Mutating a minibinder against a VOC domain-containing protein

The target was a VOC domain-containing protein, possibly a single domain of it, with this sequence: METQPPMGGLTPHLTIIDGRAAEAIDFYGRAFGATVQNRVPGQDGKRLLHAHLTVNNAALMLNDDFPEYRGGNPEGAPAGVTLHLEVDDADTWFERAVAAGAEVAMPIGDQFWGARYGQVRDPFGYRWSIGGPLKK

The starting minibinder had this sequence: MEKLLERKRKNGKPLYEIFRKGDNFILILYYPKSDEVEVVELPYNEKGLESVSAIVFMVSDEPLDLR

The two are predicted to dock like this:
Amino acid sequence: METQPPMGGLTPHLTIIDGRAAEAIDFYGRAFGATVQNRVPGQDGKRLLHAHLTVNNAALMLNDDFPEYRGGNPEGAPAGVTLHLEVDDADTWFERAVAAGAEVAMPIGDQFWGARYGQVRDPFGYRWSIGGPLKK
Amino acid sequence: MEKLLERKRKNGKPLYEIFRKGDNFILILYYPKSDEVEVVELPYNEKGLESVSAIVFMVSDEPLDLR
């Protein structure tokens, strides 16, 4: 059996708190067209031990928080990171994310450096920037 | 069933074990405060190895108590 070449680039690996990883997969599918490559449920029938998605031709990994394996200390809300999507039509991607339930963090607009750009916060606390070419 | 790897917590109790059973990985995850275990069966291939690796990373022992 031939193996595929390894996926290049940087792969974010998100922890989704409060047992919401399955909901996050659904949201990323609706917001960003994410597709599921691998999904490993936990024994409680609700949380996911591992998930691997493809978003904009790149890998995104995520799992639920399992504080019981780490002495009961739950993971905190995400901070200090913005996940950037470089896309062909930033308005379409931005509008789709908001329609799926993301909150506007920076309205989509033209930037002086020549990009169409905006930011959203997803329902799980992760911030996303969406950028692309200026509109004609 | 062949054991491939095991890890223990700082207190010496088990954290996880990984076995090969035919065409599958068997990953056993140990709860620190009960006799229950979680058993995960994954294909013995690159996708299954990715899953095993990600899961064991996620359930690592508690960090050093330096807070």
């Amino acid at each position: 059996m031939e193996t595929q070449p390894p996926m290049g680039g940087l792969t974010p690996h998100l922890t989704i708190i409060d047992g919401r990883a399955a909901e996050a997969i659904d949201f990323y599918g609706r917001a960003f067209g994410a597709t599921v490559q691998n999904r490993v449920p936990g024994q409680d029938g609700k949380r996911l031990l591992h998930a691997h998605l493809t978003v904009n031709n790149a890998a995104l990994m995520l799992n639920d928080d399992f504080p019981e394996y780490r002495g009961g200390n739950p993971e905190g809300a995400p901070a200090g990171v913005t996940l950037h999507l470089e896309v062909d039509d930033a308005d379409t991607w931005f509008e789709r994310a908001v329609a799926a339930g993301a909150e506007v963090a920076m309205p989509i607009g033209d930037q002086f450096w020549g990009a169409r750009y905006g930011q959203v916060r997803d329902p799980f606390g992760y911030r996303w920037s969406i950028g692309g070419p200026l509109k004609k | 069933m062949e054991k491939l790897l095991e890890r223990k917590r700082k207190n010496g109790k088990p954290l996880y074990e990984i076995f090969r059973k035919g065409d599958n990985f068997i990953l056993i995850l140990y709860y620190p405060k009960s006799d229950e275990v979680e058993v995960v069966e994954l294909p013995y291939n690159e996708k299954g190895l990715e899953s095993v690796s990600a899961i064991v990373f996620m359930v690592s022992d508690e960090p050093l108590d330096l807070r």

Every structure here was predicted, and every binding outcome was computed from those models rather than measured.

The first variant, R9V+L42I+E50S+V59W, was predicted to bind far more weakly than the starting design, which remained the incumbent, the best design so far. Binder Glu50 had hydrogen-bonded to target Asn38 and His52, and binder Arg9 to the backbone of target Tyr69. Binder Leu42 and Val59 had rested against target Val40 and Tyr69, respectively. The variant could not be placed reliably on the target, and no single mutation could be blamed.

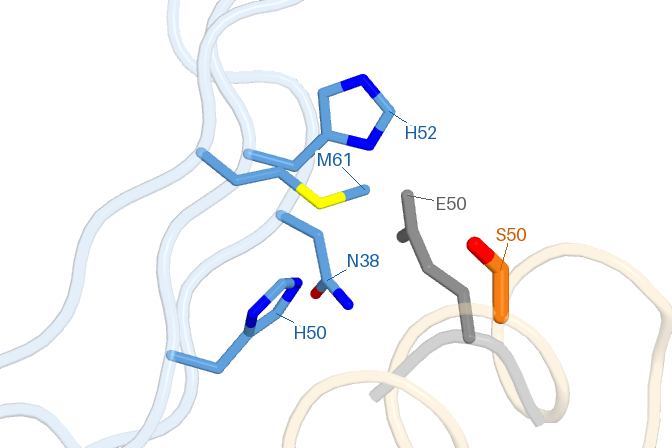
E50S is shown with target Asn38, His50, His52 and Met61, with the old side chain in gray, the new one in orange and target residues in blue. Here and below, any dashes link polar atoms that lie close in one sampled model; the text counts only contacts that most of the models share.

With L29F+L42V+E50L+I55R, computed binding went down sharply. Binder Leu29 and Ile55 had both leaned on target Leu49. Arginine may have been a poor match for that nonpolar patch, and leucine could not supply the hydrogen bonds of binder Glu50, but the modelled complex was too uncertain to confirm either idea.

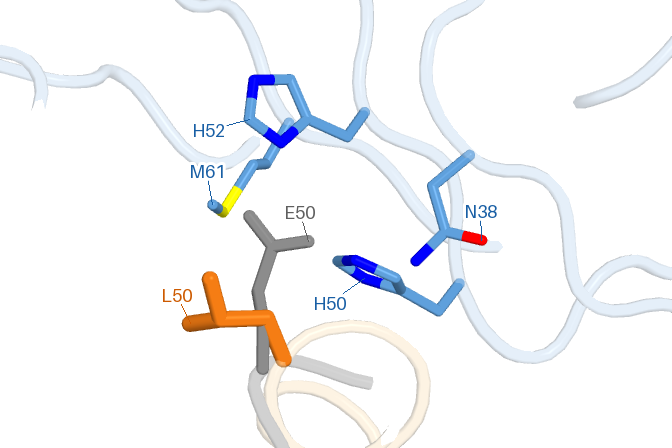
E50L is shown near target Asn38, His50, His52 and Met61, with the variant overlaid on the incumbent's pose.

E46H+E50M+I55L+S60F was a much poorer predicted binder. In the incumbent, Glu46 touched target Thr3, Ile55 fitted against target Val40, Leu49 and His50, and Ser60 had no lasting partner. No trustworthy arrangement emerged for the variant. Losing the carboxylate of binder Glu50 was again a plausible cause, though one among several.

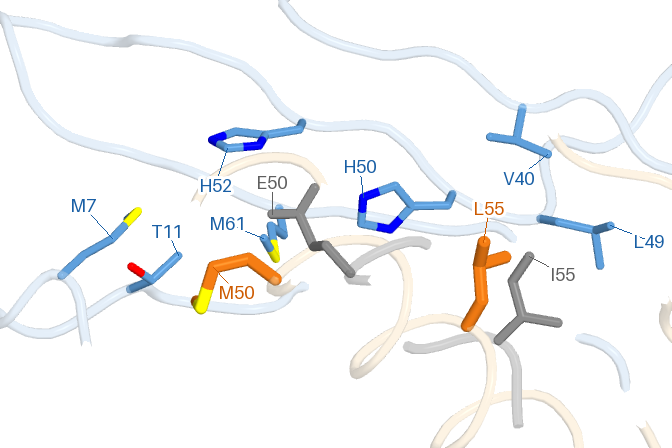
E50M and I55L are shown among target residues including Val40, Leu49, His50, His52 and Met61.

For V37M+E50N+M58Y+S60I, predicted binding was greatly reduced. Binder Met58 had lain against target Leu49, Asn63 and Phe66, where a rigid tyrosine ring might fit less easily. Asparagine kept binder position 50 polar but made it shorter and neutral. The new contacts could not be read with confidence.

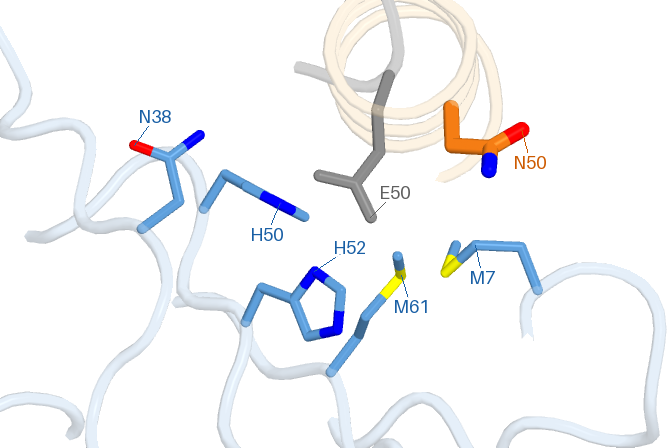
E50N is shown with target Met7, Asn38, His50, His52 and Met61.

Y30H+E38P was predicted to bind more weakly. From its strand, binder Glu38 had hydrogen-bonded to target Tyr69 and the backbone of target Gln43, whereas proline merely rested against Gln43. Binder His30 lost the tyrosine's faint touch on target Tyr69, and the bond from binder Arg9 also disappeared. Proline has no polar side chain and tends to distort strands, making it the likelier cause.

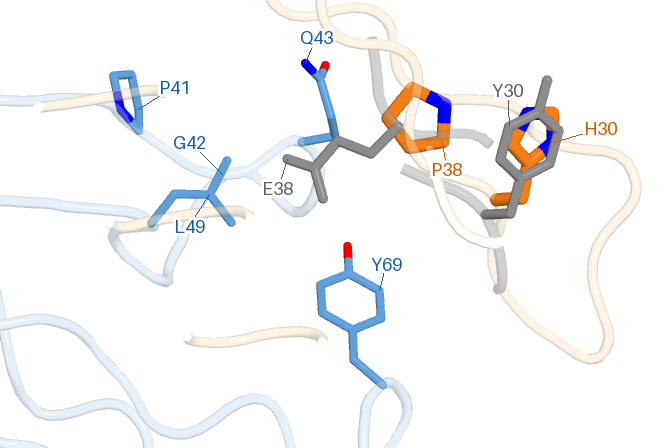
E38P and Y30H are shown with target Pro41, Gly42, Gln43, Leu49 and Tyr69.

K33N+E46R left predicted binding about the same, and the starting design stayed the incumbent. Binder loop position 33 lost a glancing contact with target Gly71, while helix position 46 traded contact with target Thr3 for a brush with Gln4. Neither original contact seemed important. Binder Arg9 and Glu38 also lost their hydrogen bonds to target Tyr69, at no evident net cost.

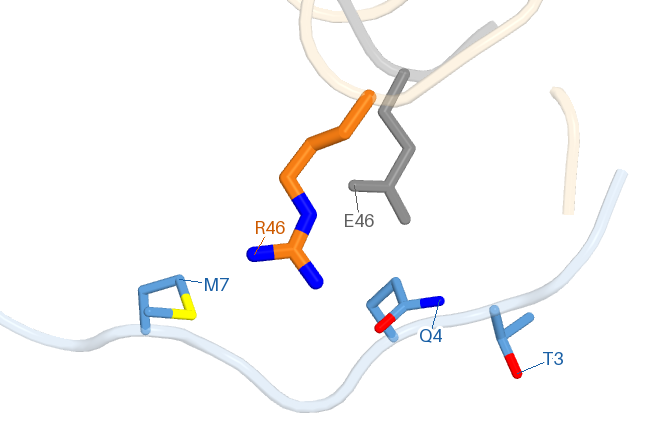
E46R is shown with target Thr3, Gln4 and Met7.

L15Q+K47E was predicted to bind more tightly and became the incumbent. Binder Gln15, like the leucine before it, had no steady partner. On the helix, Glu47 stayed against target Asn38 but gave up the lysine's hydrogen bond to the backbone of target Gln37, while binder Glu50 shifted a hydrogen bond from target Asn38 to His50. The charge reversal may have helped the helix settle, though the mutations were not tested separately.

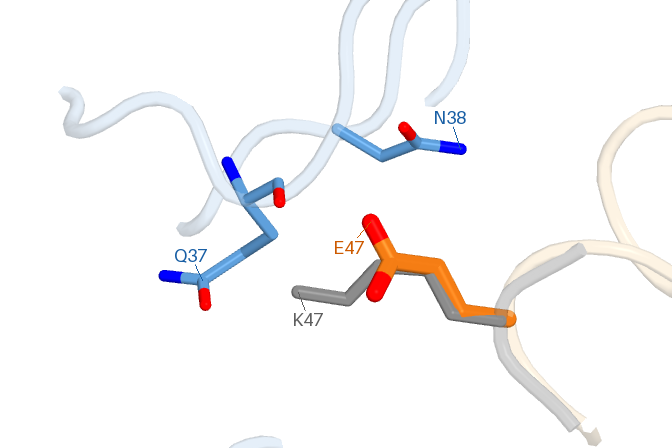
K47E is shown with target Gln37 and Asn38.

Computed binding fell steeply with Y30K+V39L+E50D+A54V, and the binder's position on the target became uncertain. Binder Tyr30 and Val39 had only grazed the target, but Glu50 had hydrogen-bonded to target His50 and His52, and Ala54 had sat against His50. Aspartate may have fallen short of the histidines, and branched valine may have crowded them.

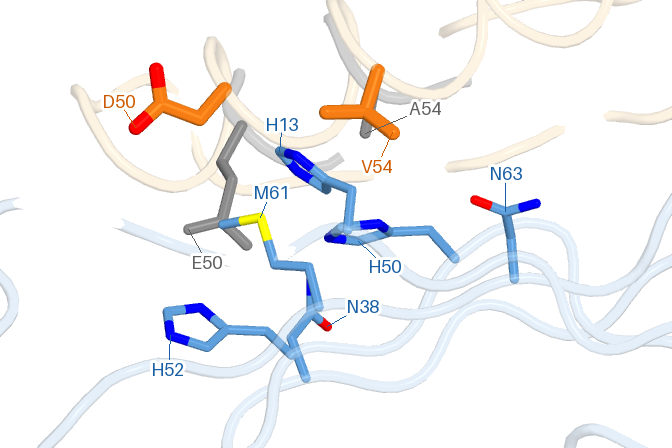
E50D and A54V are shown among target residues including Asn38, His50, His52 and Met61.

With Q15L+Y31P+N45D+V59I, predicted binding was essentially unchanged, so the incumbent was kept. Binder Pro31 and Ile59 preserved contact with target Tyr69, although the hydrogen bond from binder Tyr31 to target Gln43 was lost. Binder Leu15 just reached Tyr69, and position 45 stayed off the interface. The target tyrosine appeared to accept more than one shape of nonpolar neighbour.

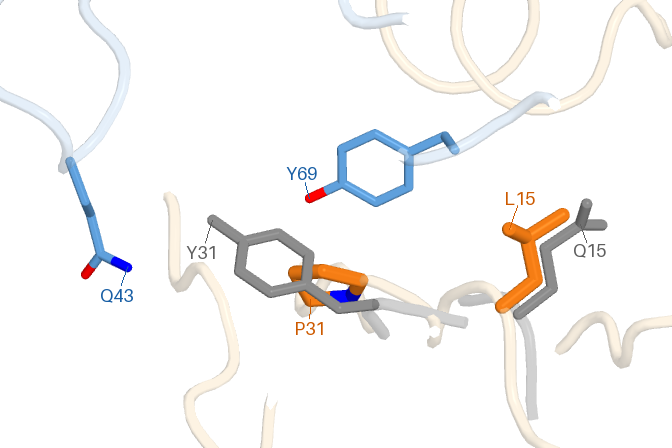
Y31P and Q15L are shown with target Gln43 and Tyr69.

L5K+P32A was a better predicted binder, and both mutations were carried forward. Binder Pro32 had rested against target Glu68 and Tyr69, whereas Ala32 made a backbone-to-backbone hydrogen bond with Glu68. Binder Leu29 also regained contact with target Leu49. Replacing proline frees a backbone NH and loosens a loop, which could explain the gain. Position 5 had no stable contact before or after, though an indirect contribution remained possible.

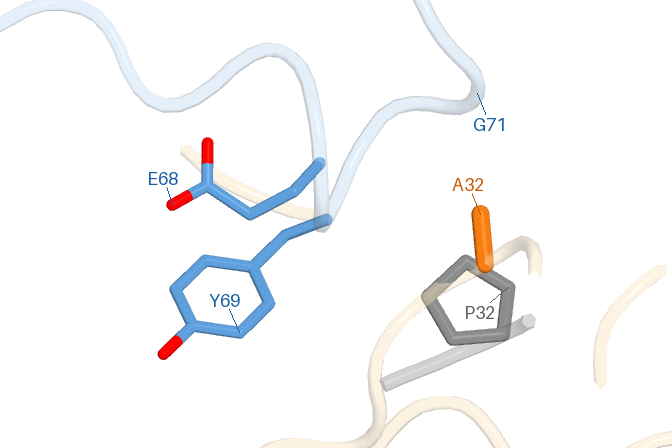
P32A is shown with target Glu68, Tyr69 and Gly71.

E47R+E50S reduced predicted binding. Binder Arg47 lay against target Asn38 just as the glutamate had. Ser50, however, lost the hydrogen bonds to target Asn38, His50 and His52 and only skimmed Met61. Serine was probably too short to reach this polar group on the target's strands.

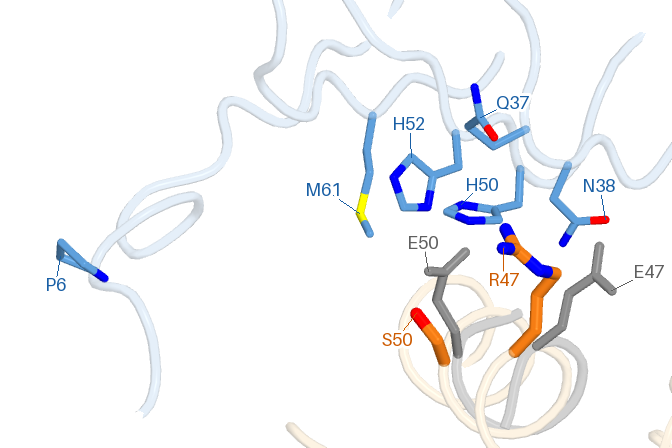
E50S and E47R are shown with target residues including Asn38, His50, His52 and Met61.

Computed binding went up with K13R+V37K, which became the incumbent. Binder position 13 made no steady contact with either side chain, and Lys37 only brushed target Gln43, where valine had made a backbone hydrogen bond. Elsewhere, target Arg70 gained a backbone hydrogen bond from binder Met58 and a salt bridge with binder Asp61. The benefit may have been indirect, since the mutated residues' own contacts did not explain it.

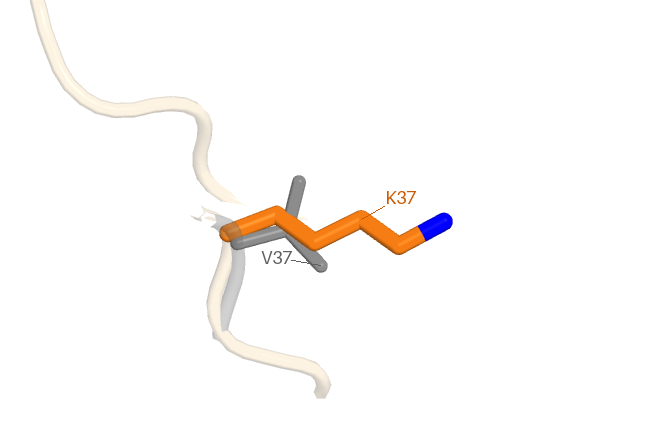
V37K is shown with no target residue near enough to draw.

E47H+E50D was a poorer predicted binder. Binder His47 kept only a faint contact with target Asn38, and Asp50 held none of the glutamate's contacts with target Asn38, His50, His52 and Met61. Aspartate has the same charge but is one methylene shorter, which suggested that reach mattered here and charge alone was not enough.

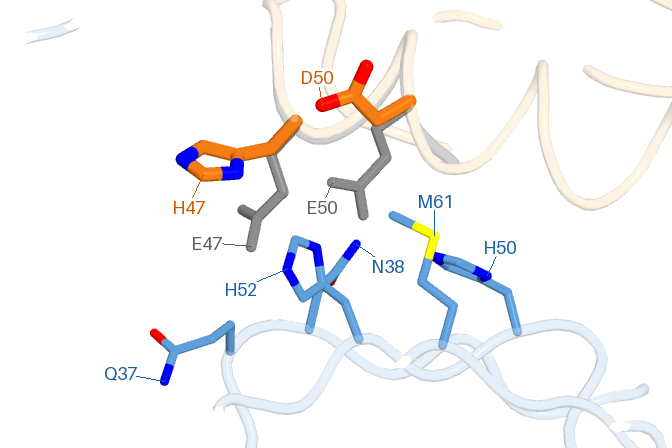
E50D and E47H are shown with target Gln37, Asn38, His50, His52 and Met61.

P14I+N24S+Y31N+E62I improved predicted binding, and all four mutations were kept. Binder positions 14, 24 and 62 had no lasting target contacts, and Asn31 touched target Glu68 and Tyr69 more lightly than tyrosine had. Binder Gln15 gained a hydrogen bond to the backbone of target Tyr69, but the recent links to target Arg70 vanished, as did contact between binder Ile55 and target Val40. These mixed changes gave no clear reason for the gain.

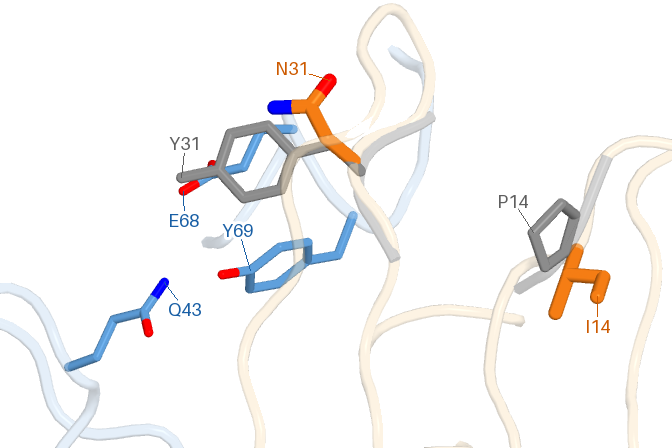
Y31N and P14I are shown with target Gln43, Glu68 and Tyr69.

Q15V+E50R+V59I+D65R was predicted to bind more weakly. Binder Arg50 left target His50 and His52, instead hydrogen-bonding to target Gln4 and lying against Met7. Binder Val15 could not keep the glutamine's bond to the backbone of target Tyr69. Since Ile59 still met that tyrosine and position 65 stayed clear of the target, the lost polar contacts were the likelier cause.

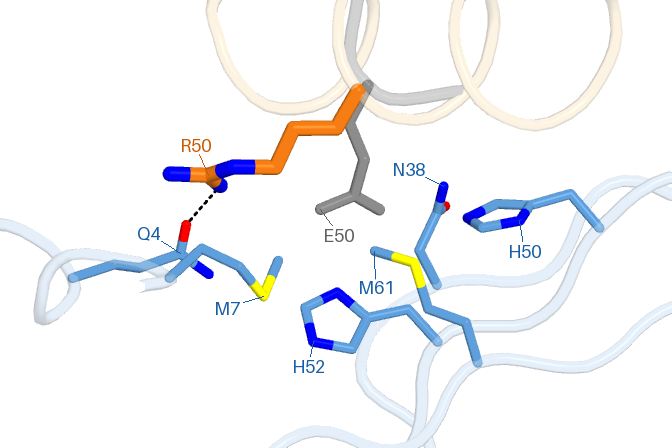
E50R is shown with target Gln4, Met7, Asn38, His50, His52 and Met61.

I18V+V39T made no real difference to computed binding and was not retained. Binder position 18 had no steady partner, and Thr39 lost only a marginal touch on target Gln43. Binder Val40 also slipped off target Leu49. Both strand positions appeared to tolerate these modest changes.

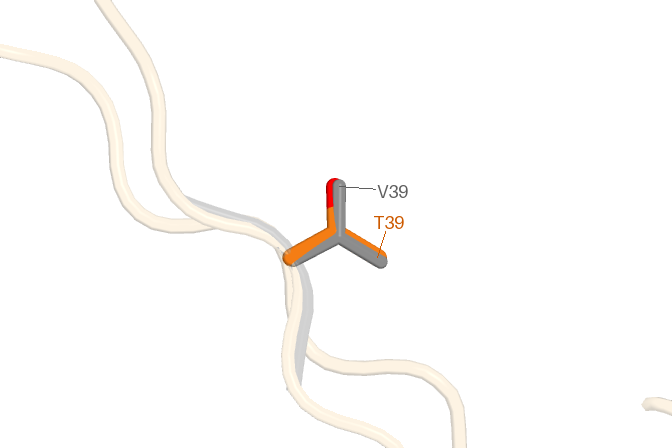
V39T is shown with no target residue within drawing distance.

L29F+E47H was a far poorer predicted binder. Binder Phe29 met target Leu49 and Tyr69 as leucine had, and His47 made a backbone hydrogen bond to target Asn38. Binder Val39 gained a backbone bond to target Gln43, but Gln15 and Glu38 lost their hydrogen bonds to target Tyr69. The larger ring may have disturbed the fit around that tyrosine, although the contacts hardly explained so large a drop.

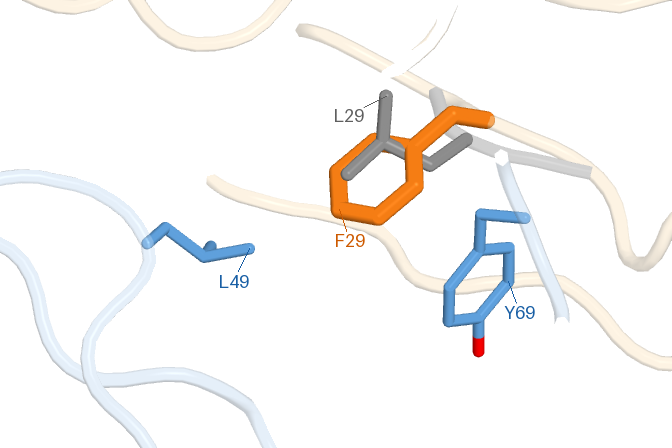
L29F is shown with target Leu49 and Tyr69.

With L29K+K37R+S51G+V59A, predicted binding was severely reduced, and no dependable model of the complex emerged. Binder Leu29 and Val59 had both lain against target Tyr69, and Ser51 had hydrogen-bonded to target Asn38. Lysine brought charge to a nonpolar site, alanine offered less surface, and glycine removed a hydroxyl and may have loosened the helix. Any of these could have contributed.

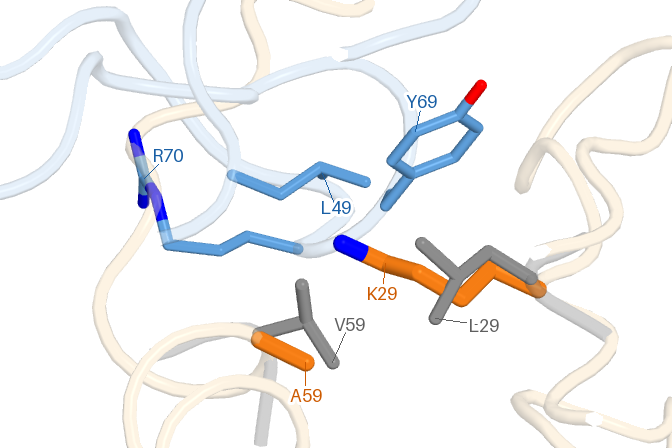
L29K and V59A are shown near target Leu49, Tyr69 and Arg70, with the variant overlaid on the incumbent's pose.

R7M+K10P was predicted to bind about as well as the incumbent and was not adopted. Neither binder position, one in a strand and one in a loop, engaged the target steadily before or after, which fitted the neutral result.

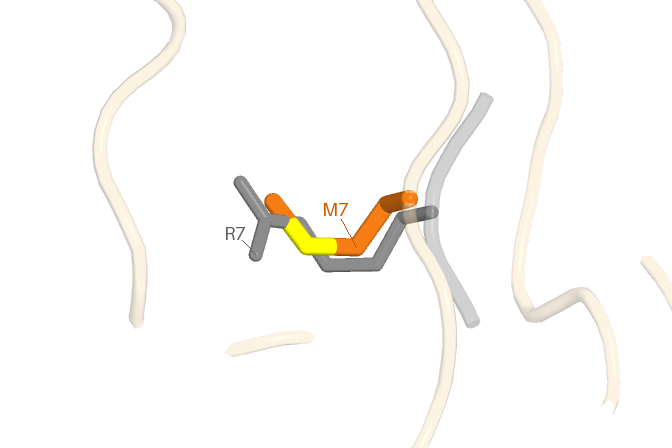
R7M is shown with no target residue close enough to include.

The best design overall carried L5K+K13R+P14I+L15Q+N24S+Y31N+P32A+V37K+K47E+E62I. It was a far better predicted binder than the starting design, with a confidently modelled interface and this sequence: MEKLKERKRKNGRIQYEIFRKGDSFILILYNAKSDEKEVVELPYNEEGLESVSAIVFMVSDIPLDLR

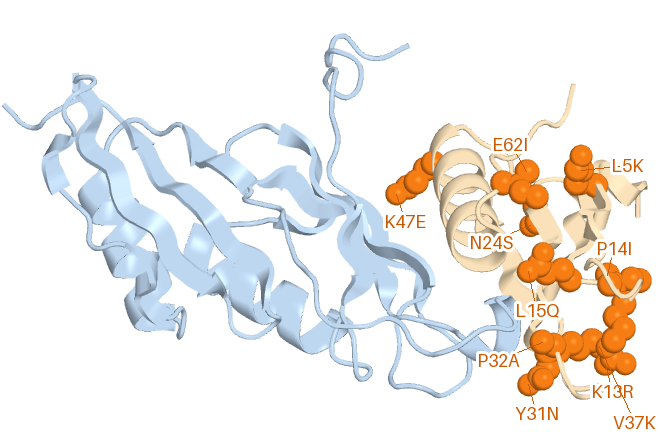
The whole final complex is shown with the target in pale blue, the binder in pale orange and side chains that differ from the start as orange spheres.

On the binder's helix, the predictions favored glutamate at position 50, apparently for its ability to reach and hydrogen-bond to target His50 and His52. Every variant that replaced it fared worse, though each carried other mutations too. Around it, the best design had Glu47 and Ser51 facing target Asn38, a small Ala54 against target His50, and nonpolar Ile55 and Met58 over target Leu49.

Around target Tyr69, the predictions favored aliphatic side chains, with leucine at binder position 29 and valine or isoleucine at 59. Hydrogen bonds bordered this patch, from binder Arg9 and Gln15 to the Tyr69 backbone, from binder Glu38 to target Gln43 and Tyr69, and from the backbone of binder Ala32 to that of target Glu68. Judging from combined mutations, the choices to avoid were a shorter, nonpolar or positive side chain at binder position 50, an aromatic or charged one at 29, and proline at 38.